The starting design is a nanobody modelled against a bacterial YlxR family protein, resting mainly on one helix and the loop before it. All structures and binding effects here are computed, and none has been measured.

Target sequence: MAKARRTPVRTCVACRQEAGKGELIRLVRTRDGAVTLDRTGRASGRGAYVHADGACLEVARKKRSIERALRAGMPPELWSEIGA

Starting nanobody: QVQLVESGGGLVQPGGSLRLSCAASGSITSFNLMGWYRQAPGEQRESVASMFEDGTTVYADSVKGRFTISRDNAKNTVALQMNSLKPEDTAVYYCHALSFEGDEPYRYWGQGTQVTVSS

Co-folded model of the target and the binder:
Amino acid sequence: MAKARRTPVRTCVACRQEAGKGELIRLVRTRDGAVTLDRTGRASGRGAYVHADGACLEVARKKRSIERALRAGMPPELWSEIGA
Amino acid sequence: QVQLVESGGGLVQPGGSLRLSCAASGSITSFNLMGWYRQAPGEQRESVASMFEDGTTVYADSVKGRFTISRDNAKNTVALQMNSLKPEDTAVYYCHALSFEGDEPYRYWGQGTQVTVSS
């Protein structure tokens, strides 16, 4: 009998609601200060989470929520990469 | 003060196509985001597709490759081309828009248009 597992919860930086980690997009600041999209959820570094929902993404972009959470700049092209 | 009006819903067989359209009217002349949500009976409303003012798009995984969102910012319209429709796409589809007044986001919703995919 396999043991049931729960996905850890994280908070969306835009709407401030908790969600399962798999429901959220993770952006990570690596040790060299770069911000990248972490599709695996396993990249080392400080993470920020946002819903894969246009409204949450627009709020995060306008309010610079990811930049504040990571204390780093968000490369403009990452917004397009998230939507891809 | 803002109205979103959807059109283009209907009944279609699996594998078919529909095109939804939405026009915004009222006091707001531009939106940061326009898009589509859907709600099936007894379920929560979910995001389907969104397009930012700059043309960037976001799609739900369940519709990627089948649905295409387009937007005419000058006319404040947004459309959703739905191809390869499946019974699970059956829902009321709602036009959605988001604008900011200063730092305050405001969301606007249409009345919804029914899409039914029936074998």

Numbering is sequential along each chain. The binder's framework residues Tyr37 and Ser47 meet the target's loop at Asp53. Along the target helix, Asn32 and Leu33 of CDR1 touch Glu58 and Gly54, while Phe52 and Val58 of CDR2 share Leu57. From CDR3, Leu98, Phe100 and Pro105 cover the target's Ala55, Glu58, Val59 and Lys62. Each variant is built on the best design so far and compared with it.

Would the binder bind better or worse after Thr56→Tyr, where CDR2's threonine grazes the target's Trp79 and Ser80? Much worse, the prediction says. No reliable pose emerges, perhaps because the ring lacks room among its present neighbours.

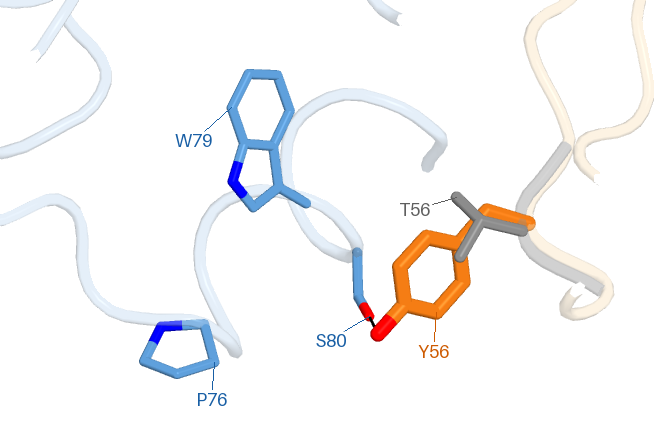
Thr56→Tyr near the target's Trp79 and Ser80, with the old side chain gray, the new one orange and target residues blue. Here and below, any dashes link polar atoms that lie close in one sampled model; only those that persist from model to model count as bonds in the text.

Does Thr56→Leu/Gly102→Asp hurt binding, when CDR3's glycine only brushes the target's Lys62? No, it is predicted to help, and both mutations are kept. Leu56 packs against the target's Trp79 and Ser80, and the backbone of binder Asp103 gains a hydrogen bond to target Lys63. Asp102 makes no lasting contact. Better hydrophobic packing is a plausible reason, though neither mutation is tested alone.

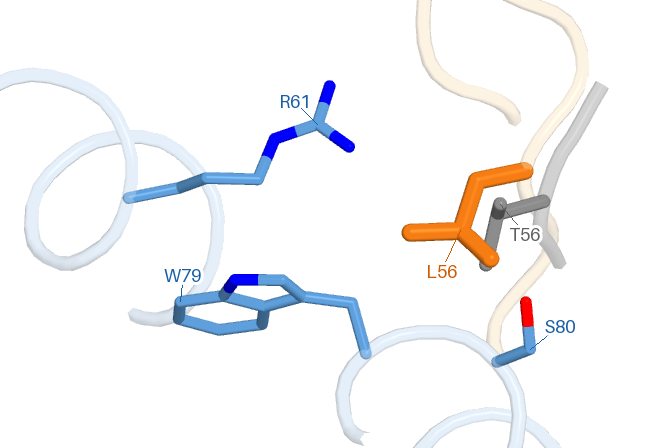
Thr56→Leu beside the target's Arg61, Trp79 and Ser80.

Does Asn32→Ile damage binding, replacing a CDR1 residue that packs against and hydrogen-bonds to the target's Glu58? It does; predicted binding suffers badly, with no dependable pose. Isoleucine's side chain cannot hydrogen-bond and probably makes a poor neighbour for a carboxylate.

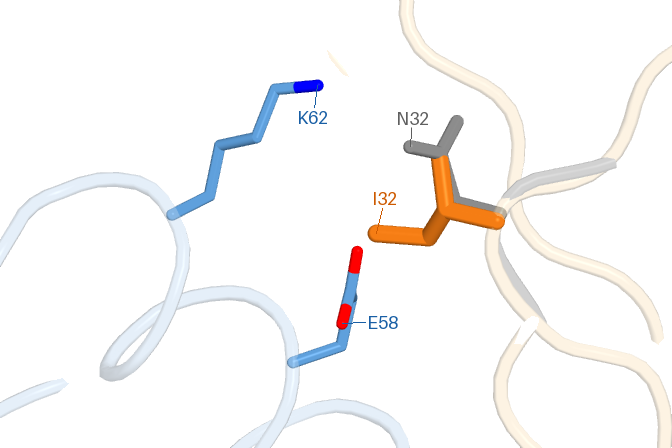
Asn32→Ile overlaid on the earlier pose, by the target's Glu58 and Lys62.

Would Ser50→Trp/Leu56→Ile be a gain or a loss? In CDR2, the serine skims the target's Gly54, and the leucine rests on its Trp79 and Ser80. A large predicted loss, leaving the pose uncertain. Tryptophan may crowd the helix, or isoleucine's branching may spoil the packing.

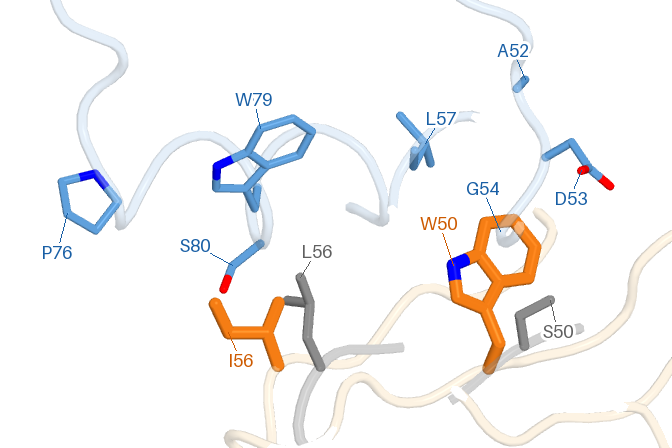
Ser50→Trp/Leu56→Ile with the target's Gly54, Trp79 and Ser80.

Which way does Leu33→Arg/Phe100→Tyr shift affinity? The leucine lies on the target's Gly54 and Ala55, the phenylalanine on its Val59 and Lys62. Sharply downward, in the model, which finds no convincing pose. Both mutations bring polar groups into largely nonpolar contacts, so either could be responsible.

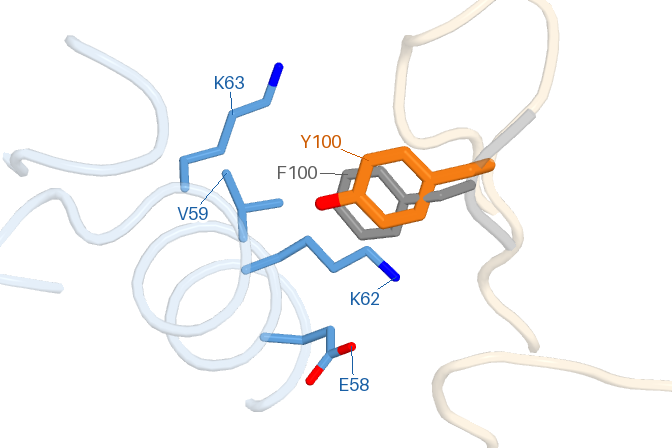
Phe100→Tyr overlaid on the earlier pose, by the target's Val59 and Lys62.

Would Thr57→Asp/Phe100→Ile make the binder better, changing that same phenylalanine and a CDR2 threonine that just reaches the target's Gly83? Probably not; it looks far worse and has no reliable pose. Isoleucine lacks the ring's broad face, though the added charge could also matter.

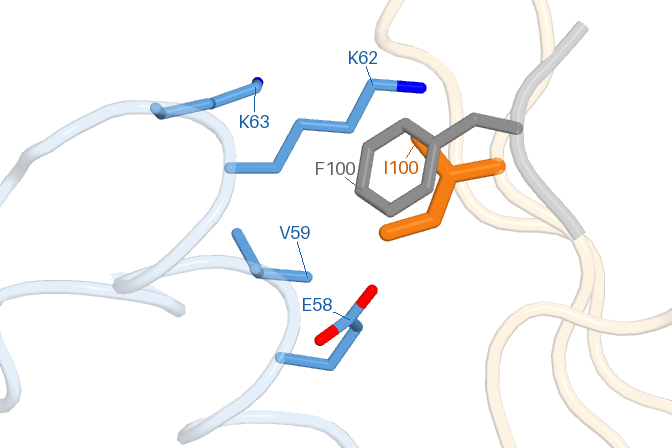
Phe100→Ile near the target's Val59 and Lys62.

Is binding better or worse after Pro105→Ala, at a CDR3 proline lying against the target's Val59? Far worse, apparently, with no trustworthy predicted pose. Proline offers both a hydrophobic surface and a restrained backbone, and losing these may loosen the loop.

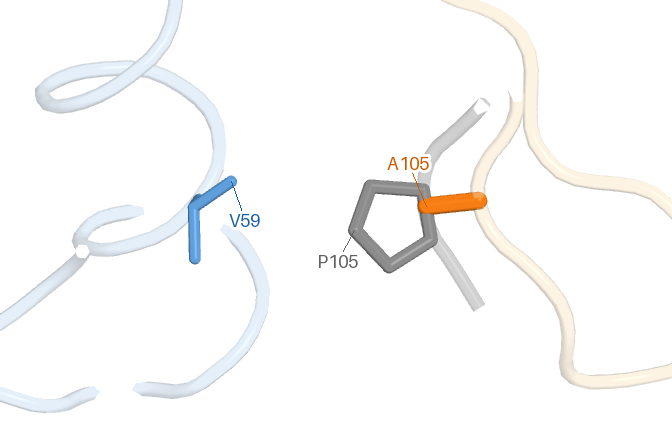
Pro105→Ala overlaid on the earlier pose, by the target's Val59.

Does Asp54→His/Phe100→Arg hurt binding? The CDR2 aspartate now forms a salt bridge with the target's Arg61, and the phenylalanine covers its Val59 and Lys62. Yes, heavily, by prediction, and the pose becomes doubtful. Removing the acid and placing a positive charge near the target's lysines are both plausible causes.

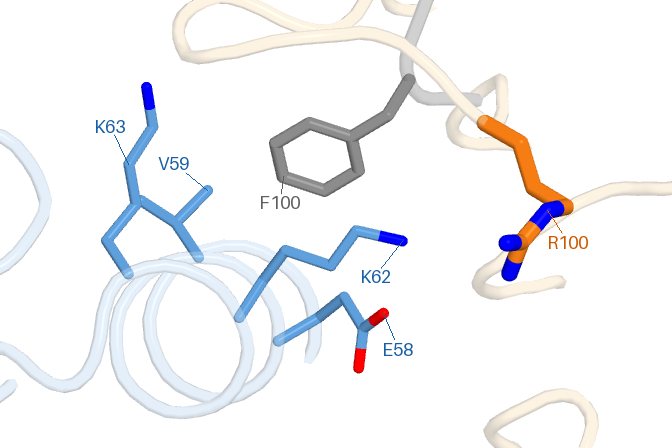
Phe100→Arg overlaid on the earlier pose, by the target's Val59, Lys62 and Lys63.

Is binding damaged by His96→Ile/Asp103→Gln in CDR3? The histidine hardly touches the target's Ala55, and the aspartate's backbone hydrogen-bonds to its Lys63. It is; computed binding falls steeply, without a settled pose. The contacts do not explain this well, since glutamine could make the same backbone bond.

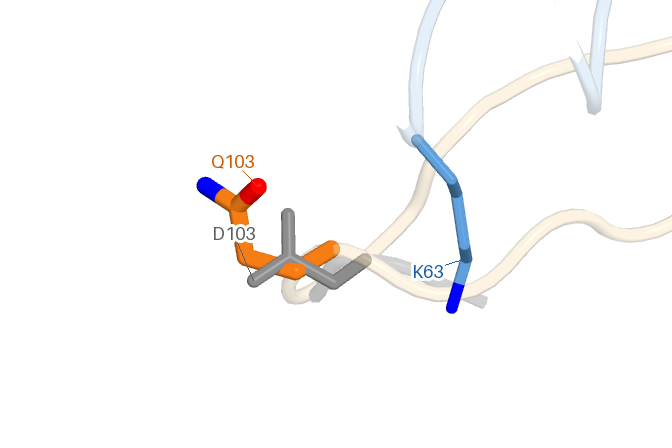
Asp103→Gln beside the target's Lys63.

Is Phe52→Thr/Asp54→Tyr a gain or a loss? The phenylalanine spans the target's Gly54, Leu57, Glu58 and Arg61, and the aspartate pairs with that arginine. A heavy loss is predicted, with no credible pose. Giving up the ring's packing and the salt bridge together may cost too much.

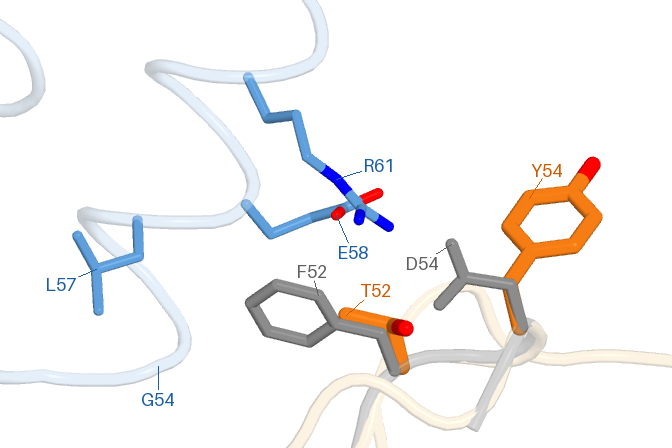
Phe52→Thr/Asp54→Tyr overlaid on the earlier pose, by the target's Leu57, Glu58 and Arg61.

In which direction does Phe52→Trp/Val58→Lys move affinity, given that both old residues rest on the target's Leu57? Downward; affinity likely drops a long way, and no firm pose is found. The larger ring may not fit, or lysine's charge may be unwelcome beside the target's leucine.

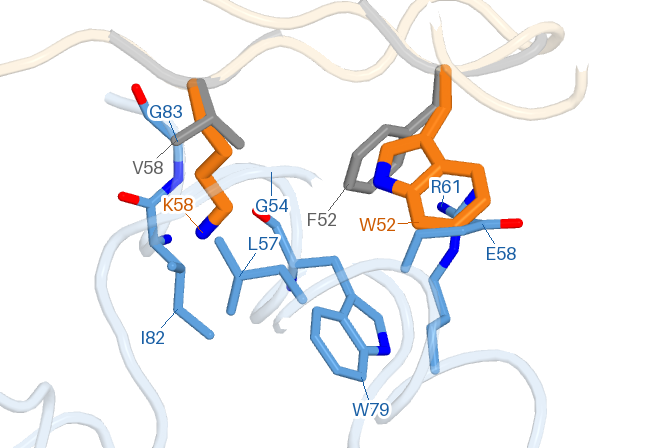
Phe52→Trp/Val58→Lys overlaid on the earlier pose, around the target's Leu57.

Would Phe52→Asp/Pro105→Val improve the binder, replacing the ring on the target helix and the proline on target Val59? Probably not; it looks worse. Val105 keeps the proline's contact, and Asp52 forms a salt bridge with the target's Arg61 but also presses against its like-charged Glu58. The pose shifts, and the binder's Asn32 and Leu33 lose packing on target Glu58 and Gly54. Repulsion may outweigh the new ion pair, although the missing proline could contribute.

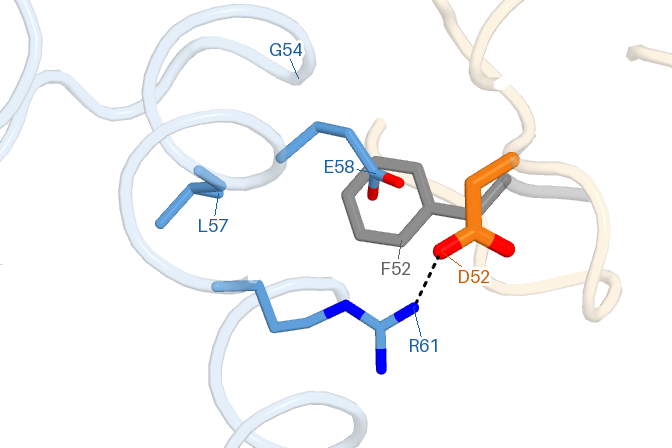
Phe52→Asp with the target's Glu58 and Arg61.

Would the binder bind better or worse after Val58→Tyr, where the valine touches only the target's Leu57? Much better, the prediction says, and the mutation is carried forward. Tyr58 packs against the target's Ala52, Asp53, Leu57 and Gly83 and hydrogen-bonds to the Ala52 backbone. The binder's Ser47 and Tyr59 gain hydrogen bonds to the backbone of target Gly54 and Gly83, respectively, while binder Leu56 leaves target Trp79. The ring seems to fill space that valine leaves empty, with its hydroxyl as an anchor.

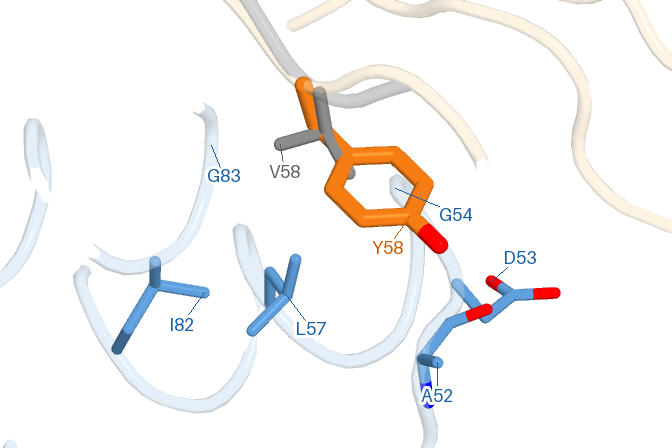
Val58→Tyr among the target's Ala52, Asp53, Leu57 and Gly83.

Does Leu56→Tyr hurt binding, now that the leucine packs only against the target's Ser80? Yes, severely in the model, with no dependable pose. As with Thr56→Tyr, the surroundings may leave too little room for the ring.

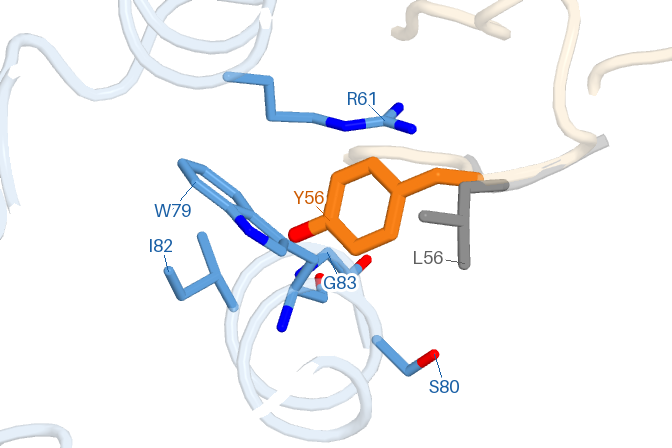
Leu56→Tyr overlaid on the earlier pose, by the target's Arg61, Trp79 and Ser80.

Does Phe52→Gly/Leu56→Tyr damage binding, changing that leucine along with the ring on the target's Leu57, Glu58 and Arg61? It doesn't; predicted binding improves, and both mutations stay. Gly52 makes no steady contact, but Tyr56 packs against the target's Arg61 and Trp79 and hydrogen-bonds to the backbone of its Trp79 and Gly83. Binder Tyr58 gains contact with target Gly54, while binder Asn32 loses packing on target Glu58. Only the glycine separates this from the previous variant, which suggests that Phe52 occupies space the tyrosine needs.

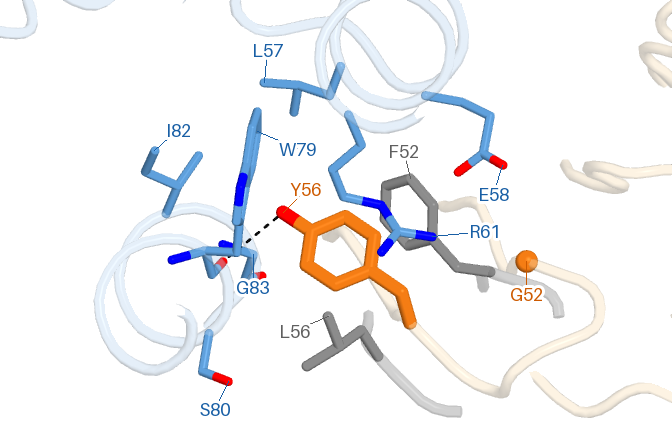
Phe52→Gly/Leu56→Tyr with the target's Arg61, Trp79 and Gly83.

Would Phe100→Arg alone be a gain or a loss, at the ring covering the target's Val59 and Lys62? A large computed loss, with no reliable pose. Here the arginine is enough to do the harm, probably by trading hydrophobic cover for a positive charge near the target's Lys62 and Lys63.

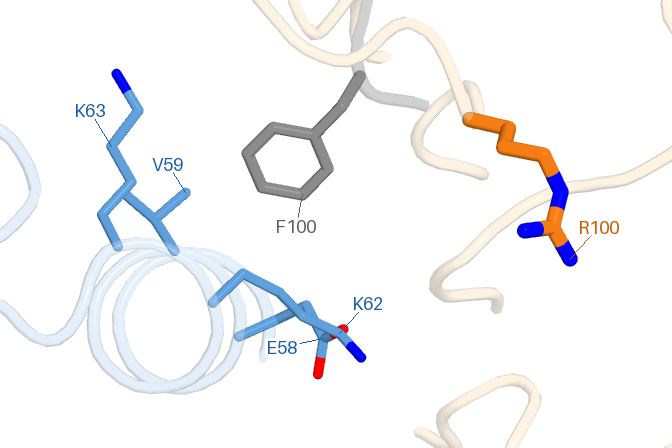
Phe100→Arg overlaid on the earlier pose, by the target's Val59, Lys62 and Lys63.

Which way does Tyr58→Val/Phe100→Leu shift affinity? The tyrosine reaches from the target's Ala52 to its Gly83, and the phenylalanine still covers its Val59 and Lys62. Downward; affinity likely drops. Val58 keeps only the target's Leu57 and Gly83, without the hydrogen bond, and Leu100 keeps only its Lys62. Binder Leu33 also leaves target Gly54. Both smaller side chains cover less surface, so they may share the cost.

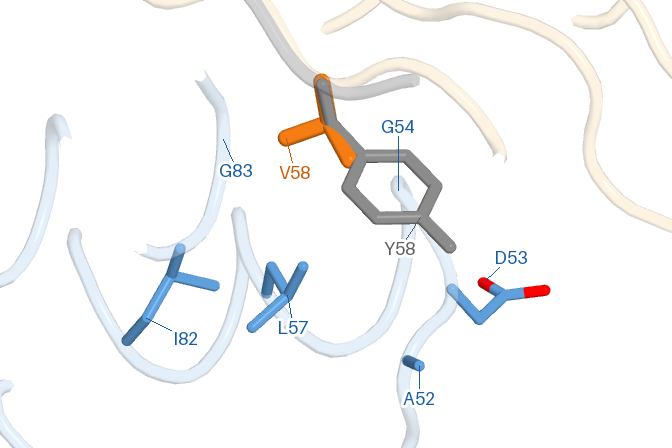
Tyr58→Val with the target's Ala52, Leu57 and Gly83.

Would Tyr56→Asp make the binder better, replacing the ring that lies on the target's Arg61 and Trp79 and hydrogen-bonds to its backbone? Probably not; it looks far worse, and the pose is unresolved. Despite the nearby arginine, aspartate seems too short and polar to replace the packing, and its carboxylate cannot donate a hydrogen bond.

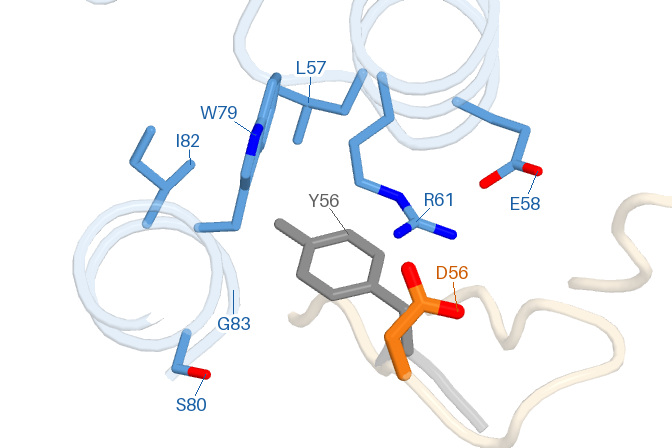
Tyr56→Asp overlaid on the earlier pose, by the target's Arg61, Trp79 and Gly83.

Is binding better or worse after Asn32→Arg/Leu33→Met? The asparagine now only brushes the target's Glu58 and Lys62, while the leucine rests on its Gly54 and Glu58. Far worse, by prediction. Arg32 forms a salt bridge with target Glu58, and Met33 packs against target Ala55 and Glu58, but binder Lys64 loses a hydrogen bond to the backbone of target Ala84. These contacts do not readily explain so large a drop.

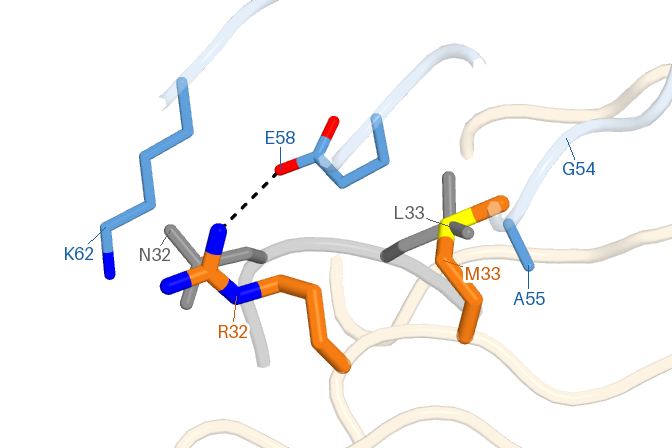
Asn32→Arg/Leu33→Met with the target's Gly54, Ala55, Glu58 and Lys62.

The best design overall carries Phe52→Gly/Thr56→Tyr/Val58→Tyr/Gly102→Asp. It is predicted to bind far better than the start, with a confidently modelled interface.

Final nanobody: QVQLVESGGGLVQPGGSLRLSCAASGSITSFNLMGWYRQAPGEQRESVASMGEDGYTYYADSVKGRFTISRDNAKNTVALQMNSLKPEDTAVYYCHALSFEDDEPYRYWGQGTQVTVSS

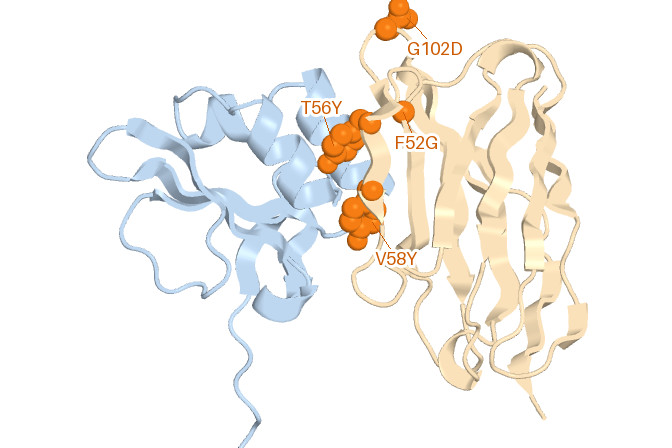
The final complex, with the target pale blue, the binder pale orange and side chains that differ from the start as orange spheres.

What does this target want from a binder? The predictions favor tyrosines at binder positions 56 and 58, combining broad packing with hydrogen bonds to the target's backbone. Tyr58 gives the clearest gain, while Tyr56 is favored only when paired with Gly52. Around them, binder Asp54 supplies an acid for target Arg61, Tyr37 and Ser47 hold the target's Asp53 and Gly54, and Tyr59 and Lys64 bond to its C-terminal backbone.

Along the helix, the models favor nonpolar cover: the binder's Leu33 and Leu98 against target Glu58, and its Phe100 and Pro105 over target Val59, with the backbone of binder Asp103 meeting target Lys63. They argue against isoleucine at binder position 32, aspartate at 56, arginine at 100, alanine at 105, and keeping Phe52 alongside Tyr56. A new salt bridge is no assurance of a predicted gain, since both variants that add one fare worse.